The target is a type II bacterial toxin-antitoxin system ParE-like toxin domain-containing protein.

Here is its sequence: MDLCFTPTCKRFIKKQTSPFQLAIQDEVDEVRSSPEIGESKKGDLAGYRIHKFTLRKQLYLMAYRIQEDSILFCMIGTHENFYRDLKKYLMSEV

And here is our starting antibody Fv, numbered sequentially along each chain: VH: EVQLVQSGAEVKKPGSSVKVSCKASGGSISDIYFSWVRQAPGQGLEWMGVISDLFDAANYAQKFQGRVTITADESTSTAYMELSSLRSEDTAVYYCARGYYNFDSRRRGTYWGQGTLVTVSS VL: NFMLTQPHSVSESPGKTVTISCTRSSGRIGSFRLQWYQQRPGSAPTTVIYDGKKRASGVPDRFSGSIDSSSNSASLTISGLKTEDEADYYCQSRDGRKWISVFGGGTKLTVL

Nothing here has been measured: every structure and every effect on binding is a computed prediction.

## Mutant 1: the CDR-L3 tryptophan

We begin with light Trp99→Ile, which ranks far worse than the start. The tryptophan lies against Pro19, Leu22 and Ala23 on a target helix, and with isoleucine the antibody cannot be placed reliably. A smaller, branched side chain probably cannot cover that nonpolar patch. The start remains our working design.

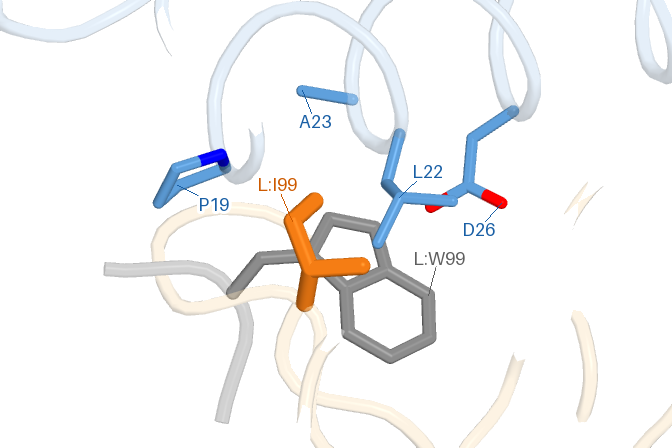
Light Trp99→Ile, with the old side chain gray, the new one orange, and target Pro19, Leu22, Ala23 and Asp26 blue. Here and below, any dashes link polar atoms that lie close in one sampled model; the discussion ignores those that don't recur across predictions.

## Mutant 2: along CDR-H2

Heavy Asp53→Pro + Ala57→Glu + Ala58→Thr gives a large predicted loss. None of the original residues touches the target steadily, yet the mutant has no dependable binding mode. Proline might distort the loop, but the contacts offer no explanation.

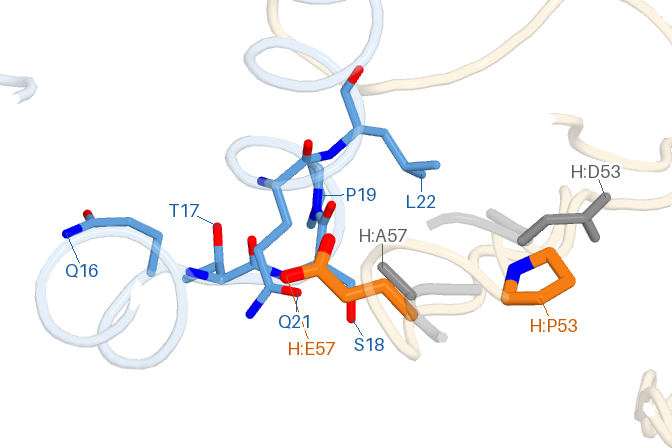
Heavy Ala57→Glu + Asp53→Pro, laid onto the earlier pose near target Ser18, Pro19, Gln21 and Leu22.

## Mutant 3: charges in CDR-H2 and CDR-H3

Now take heavy Asp53→Asn + Gly99→Glu + Arg108→Tyr. Predicted affinity is far higher, and this becomes the working design. These positions make no lasting target contact, before or after, but the antibody shifts. Heavy Tyr33 gains a hydrogen bond to the backbone of target Leu22, and heavy Phe103 settles against target Ser33, while light Arg33 loses its salt bridge to target Asp29. The benefit looks indirect, and we cannot assign it to any single substitution.

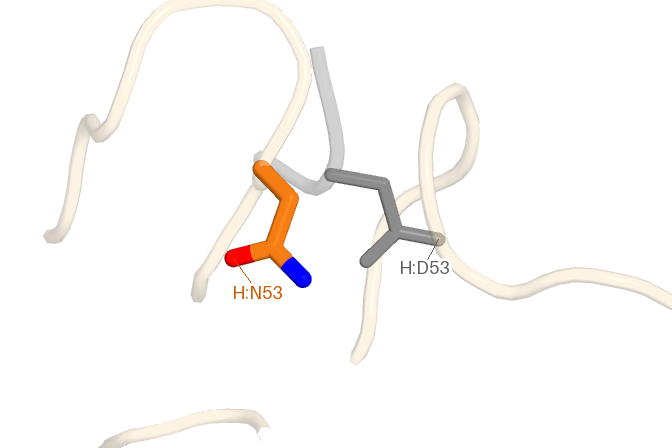
Heavy Asp53→Asn, with no target residue near enough to draw.

## Mutant 4: across the heavy loops

Heavy Tyr33→His + Ser52→Asp + Phe103→Tyr is predicted to be strongly deleterious. Beforehand, heavy Tyr33 rests on target Leu22 and Gln25 and hydrogen-bonds to target Asp26, heavy Ser52 hydrogen-bonds to target Gln25, and heavy Phe103 meets target Arg32 and Ser33. Afterwards, no convincing complex emerges. Histidine may lack the reach, or aspartate may suit glutamine less well here, but we cannot separate the effects.

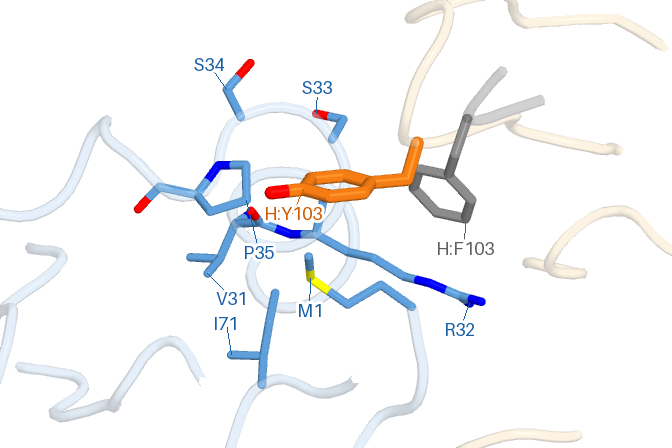
Heavy Phe103→Tyr, superimposed on the earlier pose beside target Arg32 and Ser33.

## Mutant 5: nonpolar replacements

With heavy Asp31→Leu + Ser52→Phe + Tyr101→Leu, predicted affinity is far lower. Heavy Asp31, in CDR-H1, has no steady partner at this stage, while heavy Tyr101, in CDR-H3, leans on target Ser33. The mutant's placement is uncertain. One suspect is the bulky phenylalanine, which cannot reproduce serine's hydrogen bond to target Gln25.

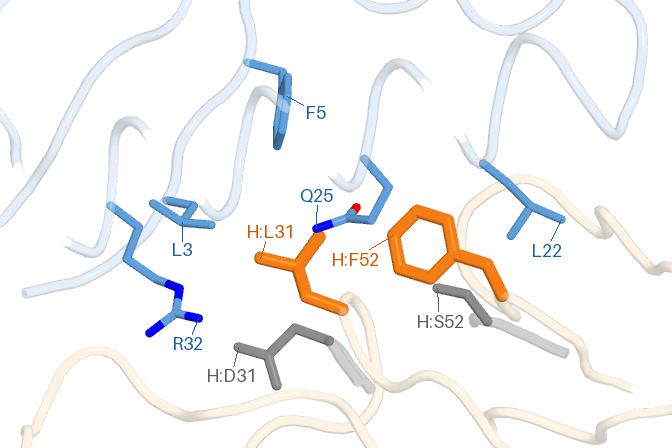
Heavy Ser52→Phe + Asp31→Leu, with target Leu3, Phe5, Leu22, Gln25 and Arg32.

## Mutant 6: CDR-H2 with CDR-L3

Heavy Ala58→Leu + light Arg97→Phe + light Trp99→Ile ranks far worse, with no trustworthy pose. The alanine and arginine only graze the target. The tryptophan, besides its packing, now hydrogen-bonds to target Asp26 and the backbone of target Leu22, which isoleucine's side chain cannot do. Given our first mutant, its removal could be explanation enough.

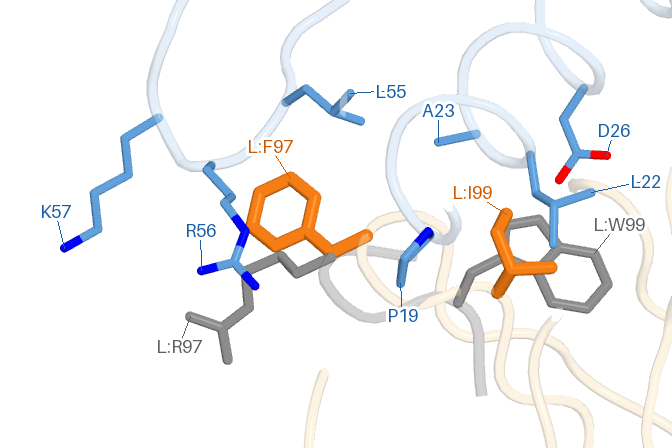
Light Trp99→Ile + Arg97→Phe, with target residues including Pro19, Leu22, Asp26 and Arg56.

## Mutant 7: a CDR-H3 asparagine

Next comes heavy Asn102→Ser, a predicted gain that we carry into the working design. Neither side chain holds a steady target contact in this comparison, so the reason is unclear. Perhaps the smaller residue fits the loop more easily.

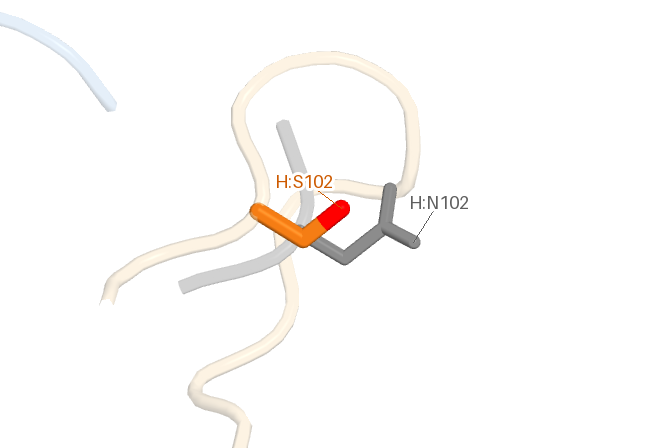
Heavy Asn102→Ser, with no target residue within drawing distance.

## Mutant 8: the CDR-H2 phenylalanine

What about heavy Phe55→Arg? It ranks about the same, and we keep phenylalanine. That ring nestles among target Phe5, Ile13, Gln21, Ile24 and Gln25. Arginine instead forms a salt bridge with target Glu27 and lies against target Leu55, in a different pose. So a similar ranking does not tell us that arginine fits the ring's site.

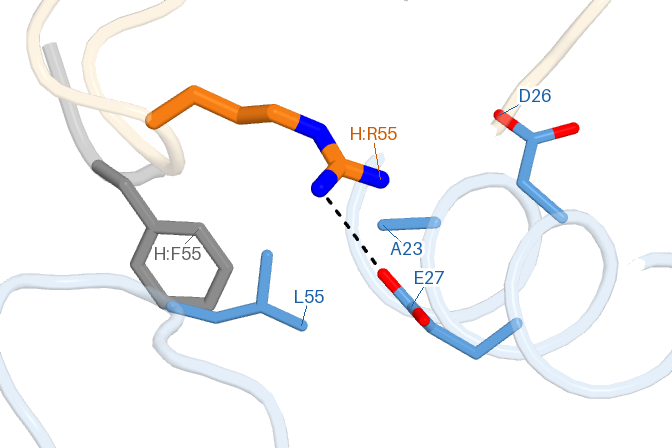
Heavy Phe55→Arg, with the old binder laid onto the new pose near target Ala23, Asp26, Glu27 and Leu55.

## Mutant 9: the CDR-L3 glycine

Light Gly96→Trp is predicted to be deleterious. Glycine brushes target Ala23 and Leu55, and tryptophan, for all its size, only skims the leucine. Meanwhile, light Asp51 comes close to target Glu30. The added bulk seems to buy no packing while bringing negative charges together.

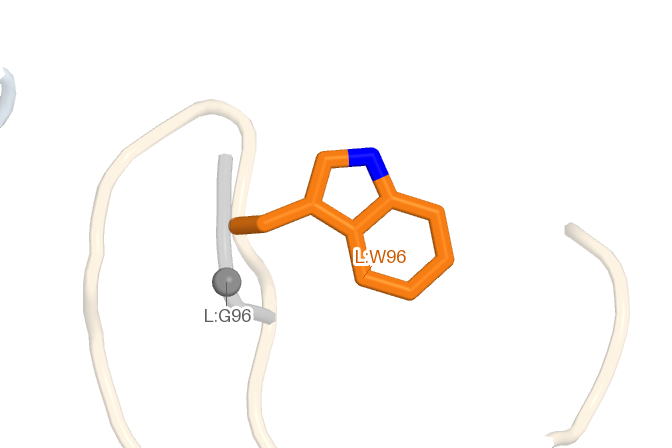
Light Gly96→Trp, with no target residue close enough to show.

## Mutant 10: a CDR-H3 tyrosine

Heavy Tyr101→Gly is predicted to be roughly neutral, so the working design stands. The ring's packing against target Ser33 gives way to a faint contact with target Asp29. Apparently this aromatic side chain contributes little overall.

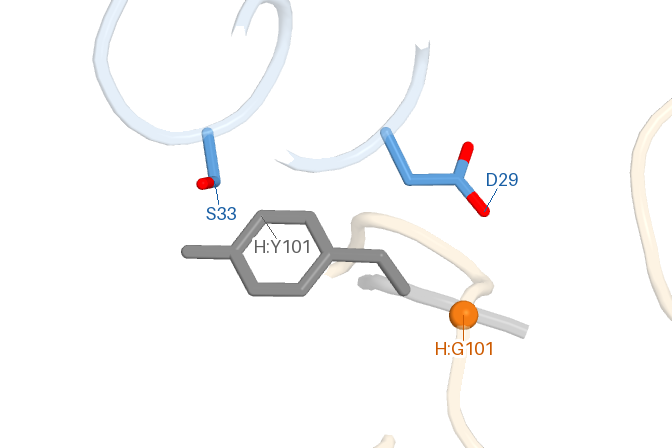
Heavy Tyr101→Gly, beside target Asp29 and Ser33.

## Mutant 11: CDR-H3 with CDR-L3

Heavy Tyr101→Pro + heavy Thr110→Gly + light Arg97→Lys leaves predicted affinity about level and is not adopted. Proline gives up the contact with target Ser33, and heavy position 110 has no steady partner either way. The light arginine grazes target Leu55 and Arg56, and lysine grazes only the latter. These contacts look dispensable.

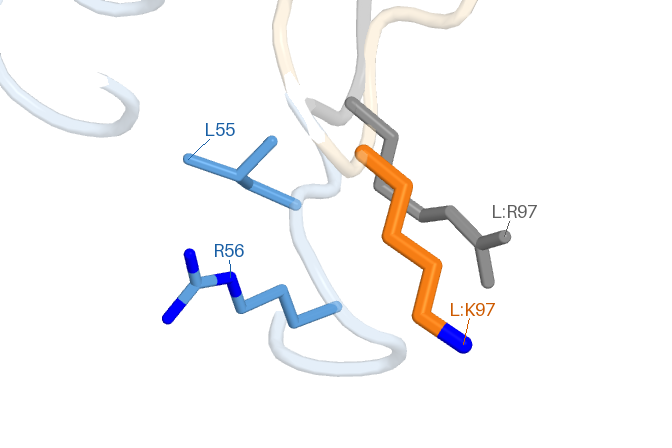
Light Arg97→Lys, near target Leu55 and Arg56.

## Mutant 12: heavy positions 31, 52 and 101

For heavy Asp31→Gly + Ser52→Glu + Tyr101→Ile, the predicted loss is large, and the complex cannot be modelled with confidence. Heavy Asp31 now has a salt bridge to target Arg32, which glycine cannot make. Glutamate may also be too long for serine's place beside target Gln25. Since heavy position 101 has been tolerant, these are the likelier causes.

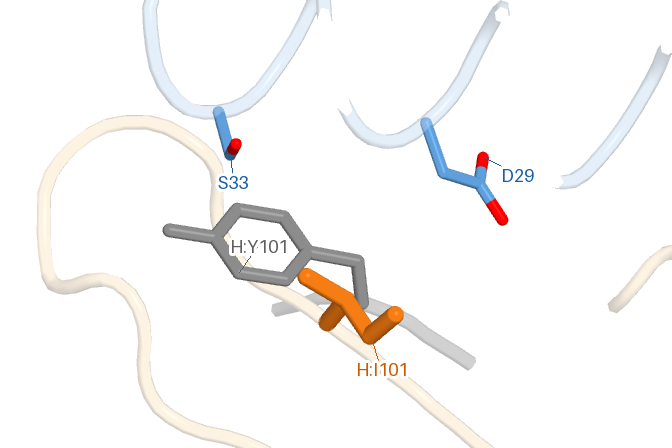
Heavy Tyr101→Ile, overlaid on the earlier pose with target Asp29 and Ser33.

## Mutant 13: an amide in CDR-H2

Heavy Phe55→Gln ranks worse. The ring's packing around target Phe5, Ile13 and Ile24 disappears, and the pose changes. Unlike arginine, glutamine finds no steady alternative partner, which may be why the two fare differently.

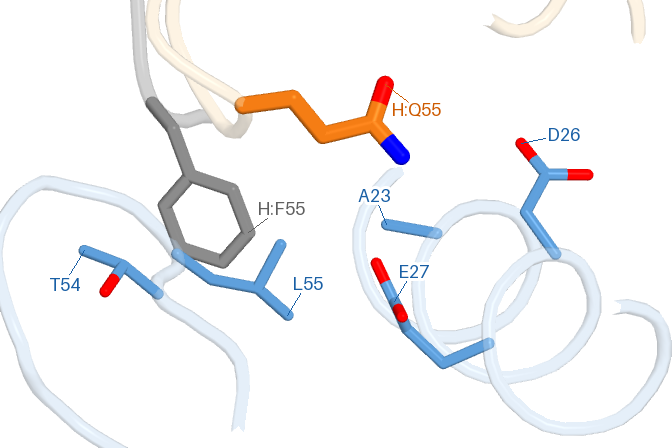
Heavy Phe55→Gln, with the old binder laid onto the new pose near target Ala23, Asp26, Glu27, Thr54 and Leu55.

## Mutant 14: the CDR-H1 aspartate

Heavy Asp31→Glu lowers predicted affinity. The charge is unchanged, but the salt bridge to target Arg32 fades to a glancing contact. New packing between heavy Val50 and target Leu22 apparently does not compensate. Length seems to matter here as well as charge.

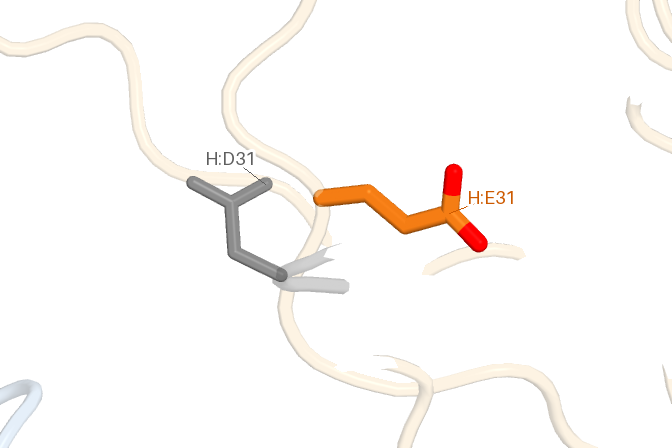
Heavy Asp31→Glu, with the old binder laid onto the new pose and no target residue near enough to draw.

## Mutant 15: CDR-H3 with CDR-L1

Heavy Tyr101→Ser + light Gly30→Arg + light Phe32→Tyr is predicted to be beneficial, and all three are kept. Serine trades packing against target Ser33 for a hydrogen bond to target Asp29. Light Tyr32 touches target Asp26 and Glu30 less than phenylalanine does, while light Arg33 gains a salt bridge to target Asp26. Light Arg30 has no steady target contact. Better polar pairing with this acidic helix face is plausible, though no substitution is tested alone.

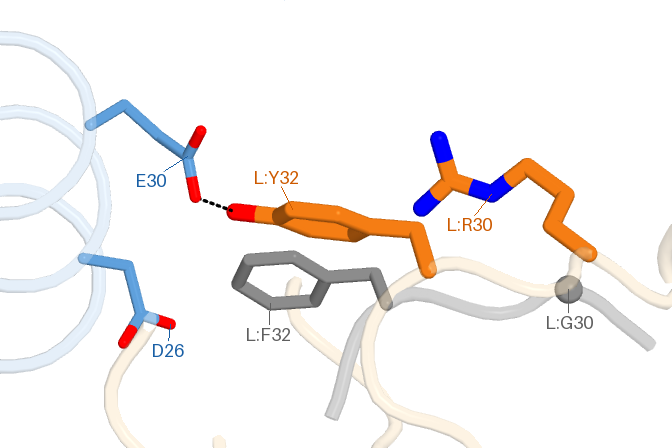
Light Phe32→Tyr + Gly30→Arg, with target Asp26 and Glu30.

## What this target wants

That mutant is our best design overall, ranking far better than the start, with a confidently predicted interface. It carries heavy Asp53→Asn + Gly99→Glu + Tyr101→Ser + Asn102→Ser + Arg108→Tyr and light Gly30→Arg + Phe32→Tyr.

Here is its sequence: VH: EVQLVQSGAEVKKPGSSVKVSCKASGGSISDIYFSWVRQAPGQGLEWMGVISNLFDAANYAQKFQGRVTITADESTSTAYMELSSLRSEDTAVYYCAREYSSFDSRRYGTYWGQGTLVTVSS VL: NFMLTQPHSVSESPGKTVTISCTRSSGRIRSYRLQWYQQRPGSAPTTVIYDGKKRASGVPDRFSGSIDSSSNSASLTISGLKTEDEADYYCQSRDGRKWISVFGGGTKLTVL

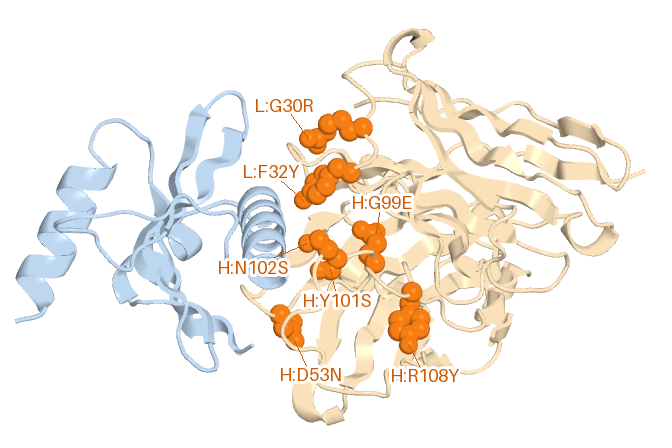
The final complex, with the target pale blue, the binder pale orange, and side chains that differ from the start as orange spheres.

The predictions favor aromatic side chains along the target helix: light Trp99 over target Pro19, Leu22 and Ala23, heavy Tyr33 against target Leu22 and Gln25, and heavy Phe55 among target Phe5, Ile13 and Ile24.

Around them, they favor polar partners of suitable length. Heavy Ser52 meets target Gln25, and heavy Asp31 meets target Arg32. Light Arg33 and Arg94 offer positive charge to target Asp26, with the former also reaching target Glu30. In the final model, heavy Ser101 and Ser102 hydrogen-bond to target Asp29 and Glu30 respectively, although heavy position 101 tolerates quite different residues.

They disfavor isoleucine at light 99, tryptophan at light 96, glutamine at heavy 55 and a longer acid at heavy 31. Every mutant replacing heavy Ser52 also ranks far worse, though always alongside other substitutions. Overall, the predictions favor preserving these central contacts and exploring the loop positions around them.